# Designing a minibinder against sulfurtransferase TusC

The target is sulfurtransferase TusC from Gammaproteobacteria.

Target sequence: MNKPKTKKLLFLFRHAPYGSALAKEGIDAVLAASAYDQDLSVLFMDDGVFQLLKHQKPDDIEEKNIINILSAFTLYDIQSLFVCQESLAERGLRNTDIAIGINIVAHNTVSQLLSQQDHILSF

Starting binder sequence: DEYSVEIYSKNPKVIADFRLGKDKVTADFYIYDLDGKLIGYKYASKPLNGRPQNEVASKILINFTLSLN

Backbone model:
Amino acid sequence: MNKPKTKKLLFLFRHAPYGSALAKEGIDAVLAASAYDQDLSVLFMDDGVFQLLKHQKPDDIEEKNIINILSAFTLYDIQSLFVCQESLAERGLRNTDIAIGINIVAHNTVSQLLSQQDHILSF
Amino acid sequence: DEYSVEIYSKNPKVIADFRLGKDKVTADFYIYDLDGKLIGYKYASKPLNGRPQNEVASKILINFTLSLN
Repeated sequence: MNKPKTKKLLFLFRHAPYGSALAKEGIDAVLAASAYDQDLSVLFMDDGVFQLLKHQKPDDIEEKNIINILSAFTLYDIQSLFVCQESLAERGLRNTDIAIGINIVAHNTVSQLLSQQDHILSF
Repeated sequence: DEYSVEIYSKNPKVIADFRLGKDKVTADFYIYDLDGKLIGYKYASKPLNGRPQNEVASKILINFTLSLN
């Protein structure tokens, strides 16, 4: 039998993590999709960029959460991680305000990335 | 707990409404063409059988998504 065609799936995060389980459901969906041998990408834009912040509060819990998420993605060989540069700029966030290991891309690259996908799942 | 996921394929667009129950996860998939006309519908229901809600929901979502062209 012919092997099914590999699909390009992009997981899009557009909402802040606060007060909603949707971001957590999206992260779980990325990890679940890794078992299906597909070409996975993850993009944070709009308010979704707040999920990537390094926090300056004395409490390390929120920083640990992003570190744990990125570690899980690395363990599952999910390396196509992107964040929209314009979304950061519009919110007054600098590149140094976000966790390391995420590719910061301009709007035209975001548009190209989205156009290449077979399916975009928005959280 | 209830939430919706939007799935964008070239044709179609899908709205997936999830409900995370105590004993099962259910989802309604509403399938739209480019003009916004509803052209399809699918329903999924899976018992938890001791699994976390998020695991069951994620499998429903990914299996449906991969069934699209």

All structures and binding effects described here come from computer prediction, not from experiments.

## Design 1: I62N and L68K

On the binder's helix, I62 packs against target F11, A33 and Y36, and L68 against target H119. What happens when they become asparagine and lysine?

Result: Predicted binding is greatly reduced, and no reliable complex emerges. Both mutations replace hydrophobic contacts with polar groups, so either could be responsible.

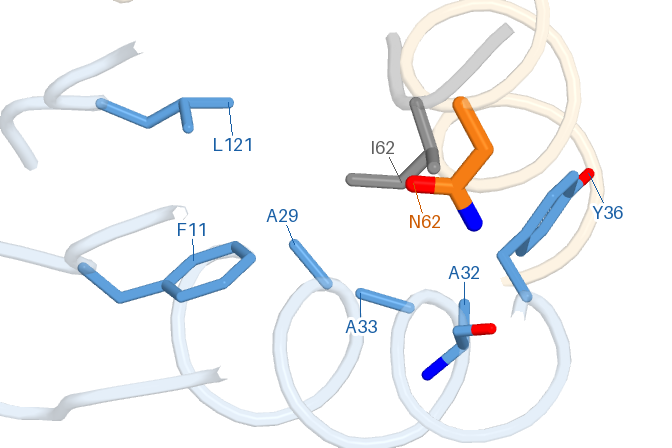
I62N, overlaid on the earlier pose near target F11, A33 and Y36, with the old side chain gray, the new one orange and target residues blue. The close-ups each come from a single predicted structure, whose polar contacts are dashed; only those that persist from model to model count as bonds in the text.

## Design 2: L66Y

The binder's helical L66 nestles among target K7, L9, Y36 and Q38. How does tyrosine fare there?

Result: Predicted binding is sharply reduced. Y66 keeps the other three partners but loses K7. Binder N63 stops packing on target Y36, while binder E6 gains a salt bridge to target R14. The ring probably fits this site less well than leucine.

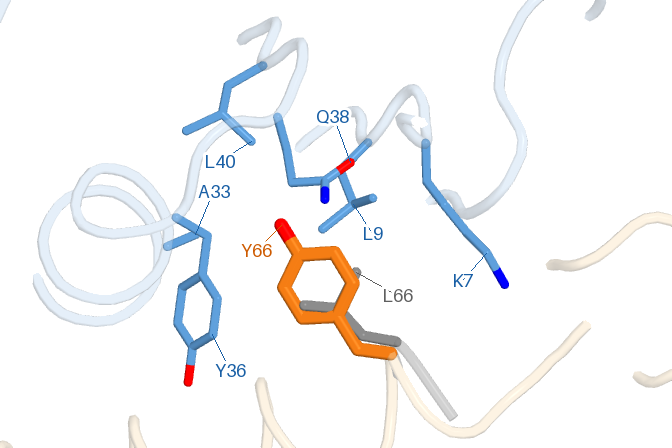
L66Y beside target K7, L9, Y36 and Q38.

## Design 3: N63E

Also on the helix, binder N63 packs against target Y36 and hydrogen-bonds to it. What does glutamate do in its place?

Result: Predicted binding is essentially unchanged. E63 makes both contacts, suggesting that either polar side chain can partner the tyrosine. The starting binder remains the working design, the one that new mutations build on.

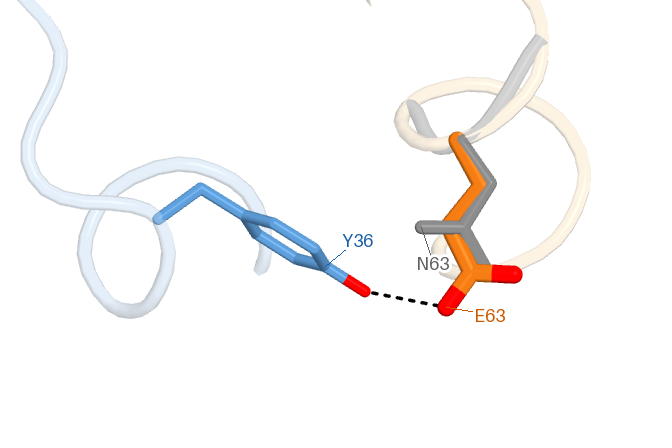
N63E next to target Y36.

## Design 4: E6V and L61F

E6, in the binder's first strand, forms a backbone hydrogen bond with target S122, while helical L61 rests on target L121 and F123. What follows from valine and phenylalanine here?

Result: Predicted binding is strongly reduced, with no dependable docking. Valine can still make backbone bonds, and phenylalanine may crowd its neighbours, but the two effects cannot be separated.

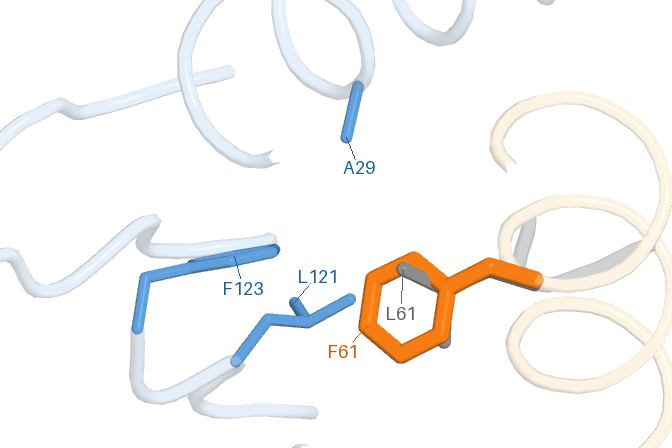
L61F with target A29, L121 and F123.

## Design 5: L66S

How does a small polar serine compare with binder L66 against target K7, L9, Y36 and Q38?

Result: The prediction is for much reduced binding, and the binder's placement becomes uncertain. Serine likely leaves empty the space that leucine fills.

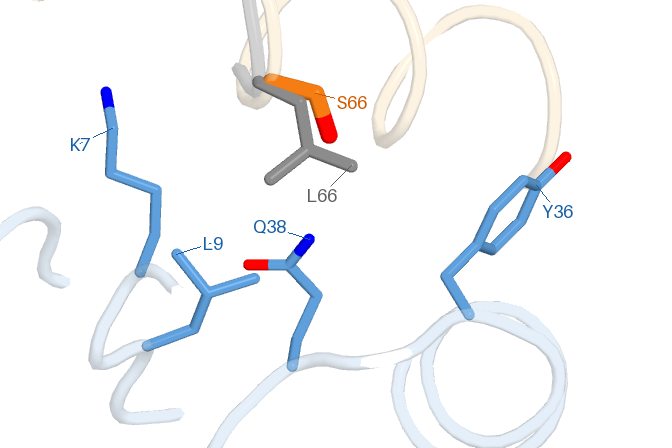
L66S among target K7, L9, Y36 and Q38.

## Design 6: Y3Q

Y3, in the binder's first strand, lies against target L22 and E25 and hydrogen-bonds to E25. What changes with glutamine?

Result: Predicted binding is greatly reduced. Q3 still touches E25, but the hydrogen bond and the L22 contact disappear, and binder I7 leaves target L121. The broad aromatic ring seems to cover this patch as a slender side chain cannot.

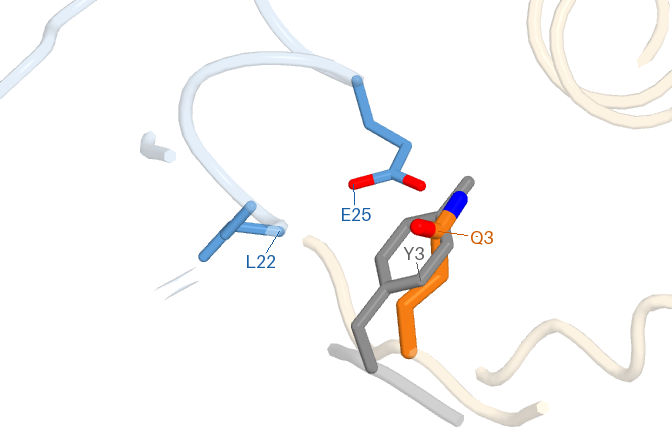
Y3Q near target L22 and E25.

## Design 7: L66K

Lysine has a long carbon chain and a charged tip. How does it behave where binder L66 meets target K7, L9, Y36 and Q38?

Result: Binding is predicted to be severely reduced, and no trustworthy pose is found. Lysine lacks leucine's branched shape, and its charge may sit poorly near target K7 and L9.

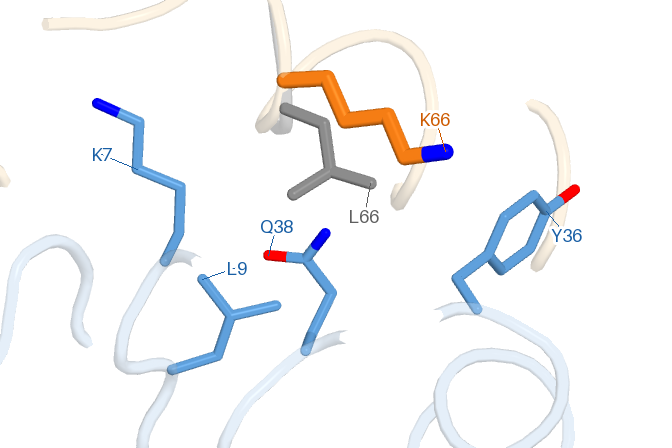
L66K with target K7, L9, Y36 and Q38.

## Design 8: Y3R and E6D

Binder Y3 contacts target L22 and E25, and binder E6 pairs with the backbone of target S122. What do arginine and aspartate bring?

Result: Predicted binding is reduced. R3 packs on E25 and forms a salt bridge with it, but misses L22. D6 keeps the backbone bond, and binder Y8 gains contact with S122. The salt bridge may not make up for the lost ring, though E6D could also contribute.

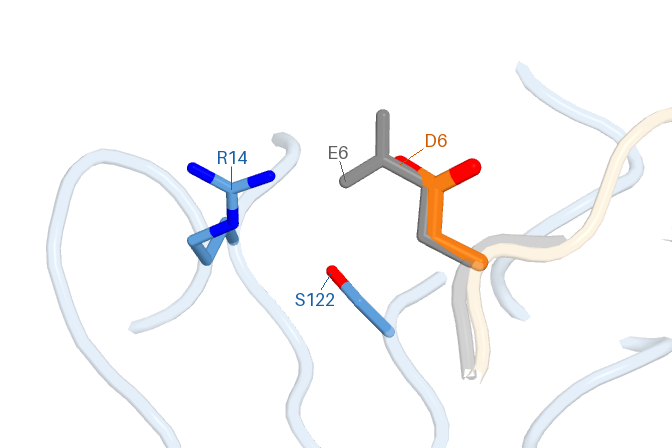
E6D beside target R14 and S122.

## Design 9: K13I

K13, in the binder's second strand, has no stable contact with the target. What effect does isoleucine have?

Result: Predicted binding is improved, and K13I enters the working design. I13 makes no stable target contact either, and binder I7 loses its packing on target L121, so the contacts do not explain the gain. Isoleucine favors β-strands and might steady the binder's fold.

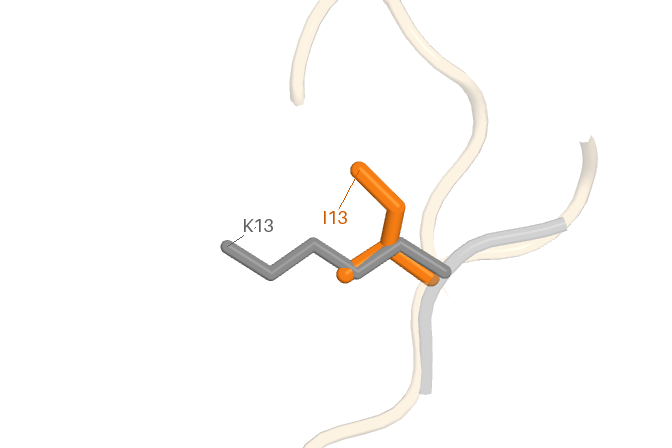
K13I, with no target residue close enough to be shown.

## Design 10: Y3N and T65V

In the working design, Y3 packs on target L22 and E25, and helical T65 on target H119 and L121. How do asparagine and valine compare?

Result: Predicted binding is heavily reduced. V65 keeps both partners, whereas N3 only grazes E25. Binder Y8 and L68 gain packing, but binder N54, N63 and L66 each lose a contact. Losing the ring is a plausible cause, given Y3Q, although T65V is not tested alone.

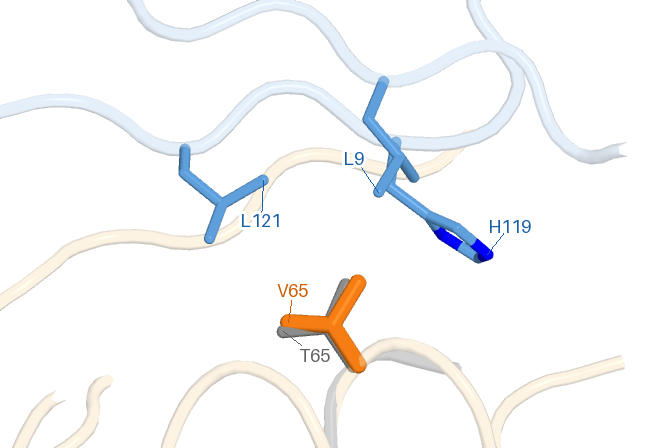
T65V against target L9, H119 and L121.

## Design 11: S4I and L66E

Binder S4, in the first strand, brushes target L22, while L66 sits among target K7, L9, Y36 and Q38. What comes of isoleucine and glutamate?

Result: With no convincing complex, predicted binding is greatly reduced. Glutamate could in principle pair with K7, but losing leucine's packing probably matters more, as the other replacements suggest. The effect of S4I is unknown.

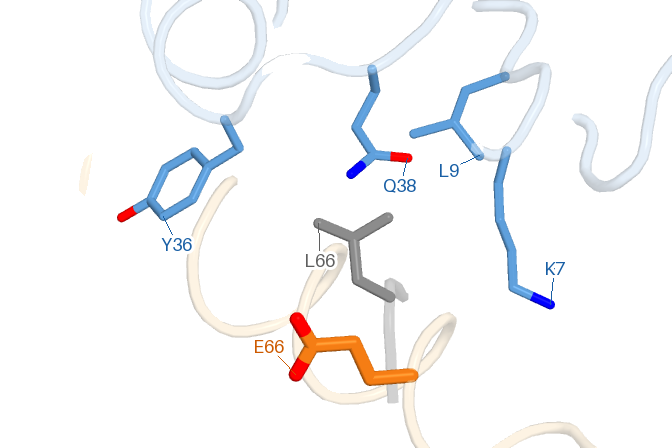
L66E amid target K7, L9, Y36 and Q38.

## Design 12: I62A

What happens when binder I62, lying against target F11, A33 and Y36, shrinks to alanine?

Result: Predicted binding is drastically reduced, and the binder finds no well-defined position. Alanine is nonpolar too, so the likely problem is that a lone methyl group cannot fill this hollow.

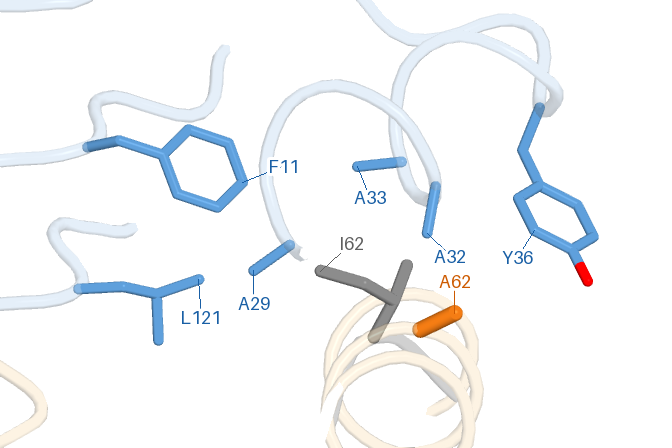
I62A facing target F11, A29, A32, A33, Y36 and L121.

## Design 13: S9D and L68Y

S9, in a binder loop, hydrogen-bonds to target H119, which binder L68 now only skims. What do aspartate and tyrosine change?

Result: Predicted binding is much reduced. Yet D9 keeps the hydrogen bond, Y68 still skims H119, and binder Y8 and T65 each gain a contact. The contacts leave this loss unexplained, though repulsion between D9 and nearby target D118 is one possibility.

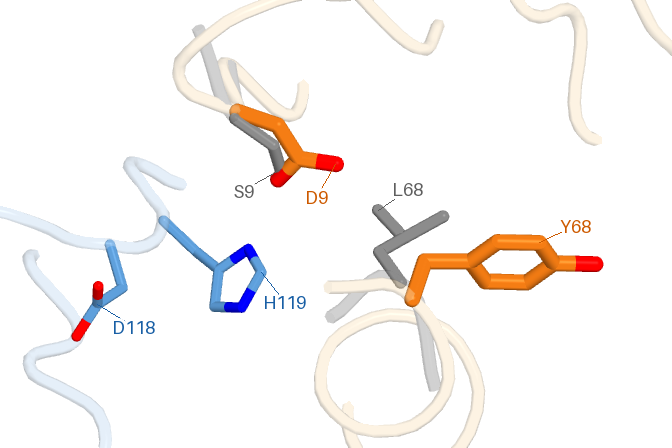
S9D and L68Y near target D118 and H119.

## Design 14: I62F

How does the larger phenylalanine fare where binder I62 meets target F11, A33 and Y36?

Result: Predicted binding is reduced, though less than with alanine. F62 keeps these partners and adds target A29 and A32. However, binder L61 loses target F123, and binder N63 loses both its contacts with Y36. The ring probably fills the hollow at the cost of displacing its neighbours.

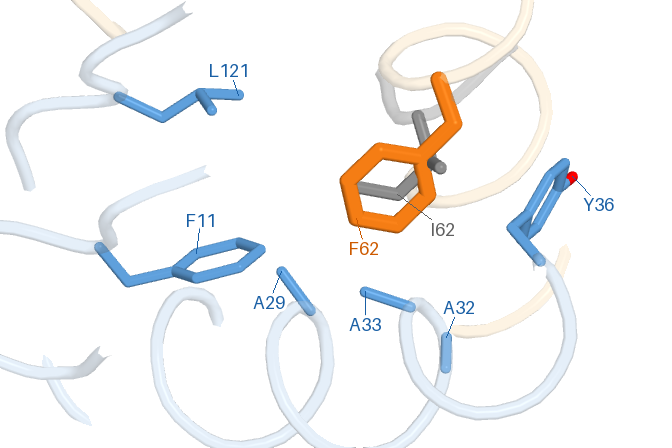
I62F facing target F11, A29, A32, A33 and Y36.

## Design 15: L61G and L66T

Binder L61 covers target L121 and F123, and L66 contacts target K7, L9, Y36 and Q38. What follows when they become glycine and threonine?

Result: Predicted binding is steeply reduced, with no reliable arrangement of the two chains. Both mutations remove hydrophobic bulk and favor a helix less than leucine does, so either might account for it.

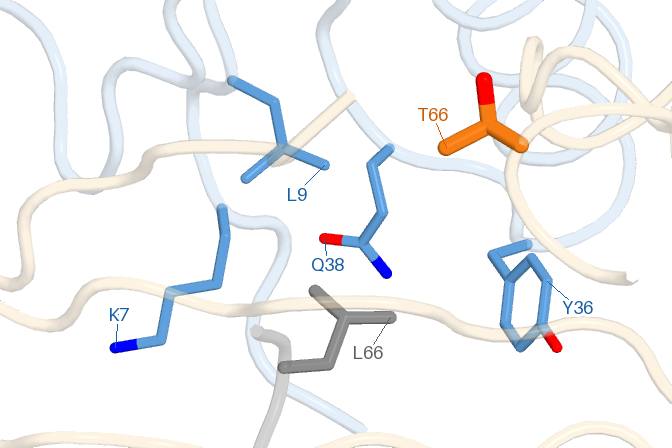
L66T, overlaid on the earlier pose beside target K7, L9, Y36 and Q38.

## Design 16: N54H and L61D

On the binder's helix, N54 packs on and hydrogen-bonds to target D28, while L61 lies on target L121 and F123. How are histidine and aspartate received?

Result: The modelled complex becomes unreliable, and predicted binding is greatly reduced. A charge pressed against two hydrophobic residues is a likely cause, but histidine's share cannot be judged.

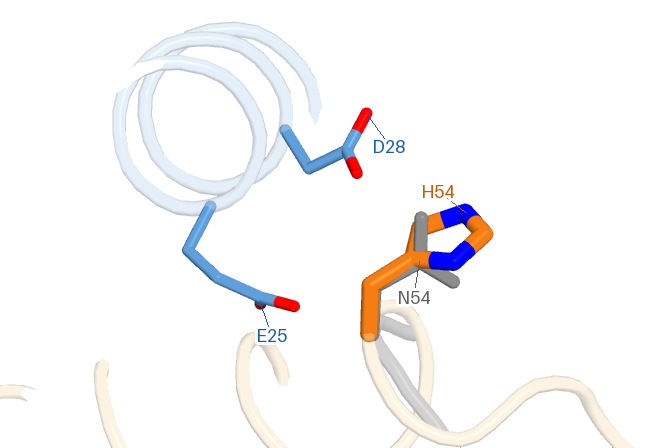
N54H, overlaid on the earlier pose near target E25 and D28.

## Design 17: N54S and N63E

Binder N54 packs on and hydrogen-bonds to target D28, and binder N63 does the same with target Y36. What do serine and glutamate do together?

Result: Predicted binding is improved, and both mutations join the working design. S54 still packs on D28 and hydrogen-bonds to target K24, E25 and D28, while E63 preserves the Y36 contacts. N63E alone made little difference in the starting binder, so serine is the likelier source of the gain. Its compact hydroxyl can both donate and accept hydrogen bonds, which may suit this mix of charges.

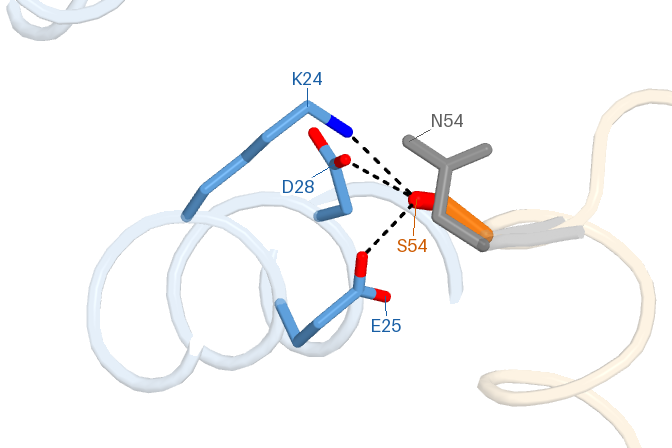
N54S with target K24, E25 and D28.

## Design 18: D1E and A57M

D1, at the start of the binder's first strand, has no lasting target contact, and helical A57 lightly touches target E25. What do glutamate and methionine change?

Result: Predicted binding is reduced. E1 remains without a steady partner, M57 packs on E25, and binder Y3 gains contact with target A21. The added contacts do not explain the decline, and neither mutation is tested alone.

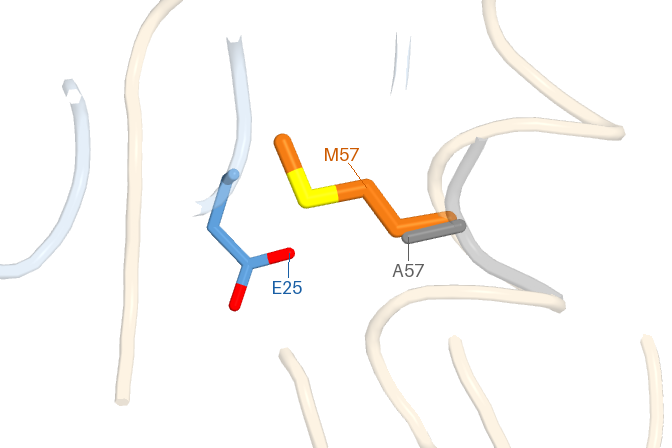
A57M beside target E25.

## What TusC wants from a binder

The best design is design 17, which carries K13I, N54S and N63E. Its modelled interface is confident, and its predicted binding is greatly improved over the start.

Final binder sequence: DEYSVEIYSKNPIVIADFRLGKDKVTADFYIYDLDGKLIGYKYASKPLNGRPQSEVASKILIEFTLSLN

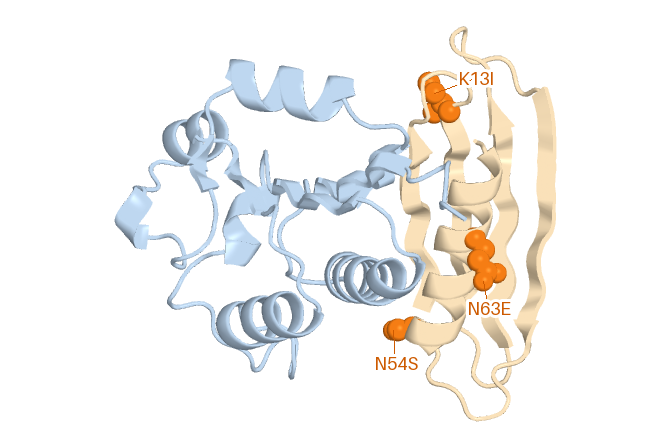
The final complex, with the target pale blue, the binder pale orange and the side chains that differ from the start as orange spheres.

The predictions favor a binder that presents both a strand and a helix. In the strand, the backbones of E6 and Y8 pair with target S122 and I120, V5 covers target F123, and E6 forms a salt bridge with target R14. Tyrosine is preferred at position 3, where it spans target L22 and E25.

On the helix, the predictions favor medium-sized, branched hydrophobic side chains: I62 against target F11, A33 and Y36, and L66 against target K7, L9, Y36 and Q38. L61 on target L121 and F123 appears to belong with them, although it is only mutated alongside other residues.

Polar side chains suit the margins: serine at 54 for target K24, E25 and D28, and asparagine or glutamate at 63 for target Y36. Binder S9 and T65 meet target H119. Away from the interface, isoleucine is favored over lysine at binder position 13.

The predictions argue against shrinking, enlarging or adding polarity to the hydrophobic anchors at 62 and 66, and against giving up the ring at 3. Extra contacts alone are a poor guide, since several designs gain them while predicted binding is reduced.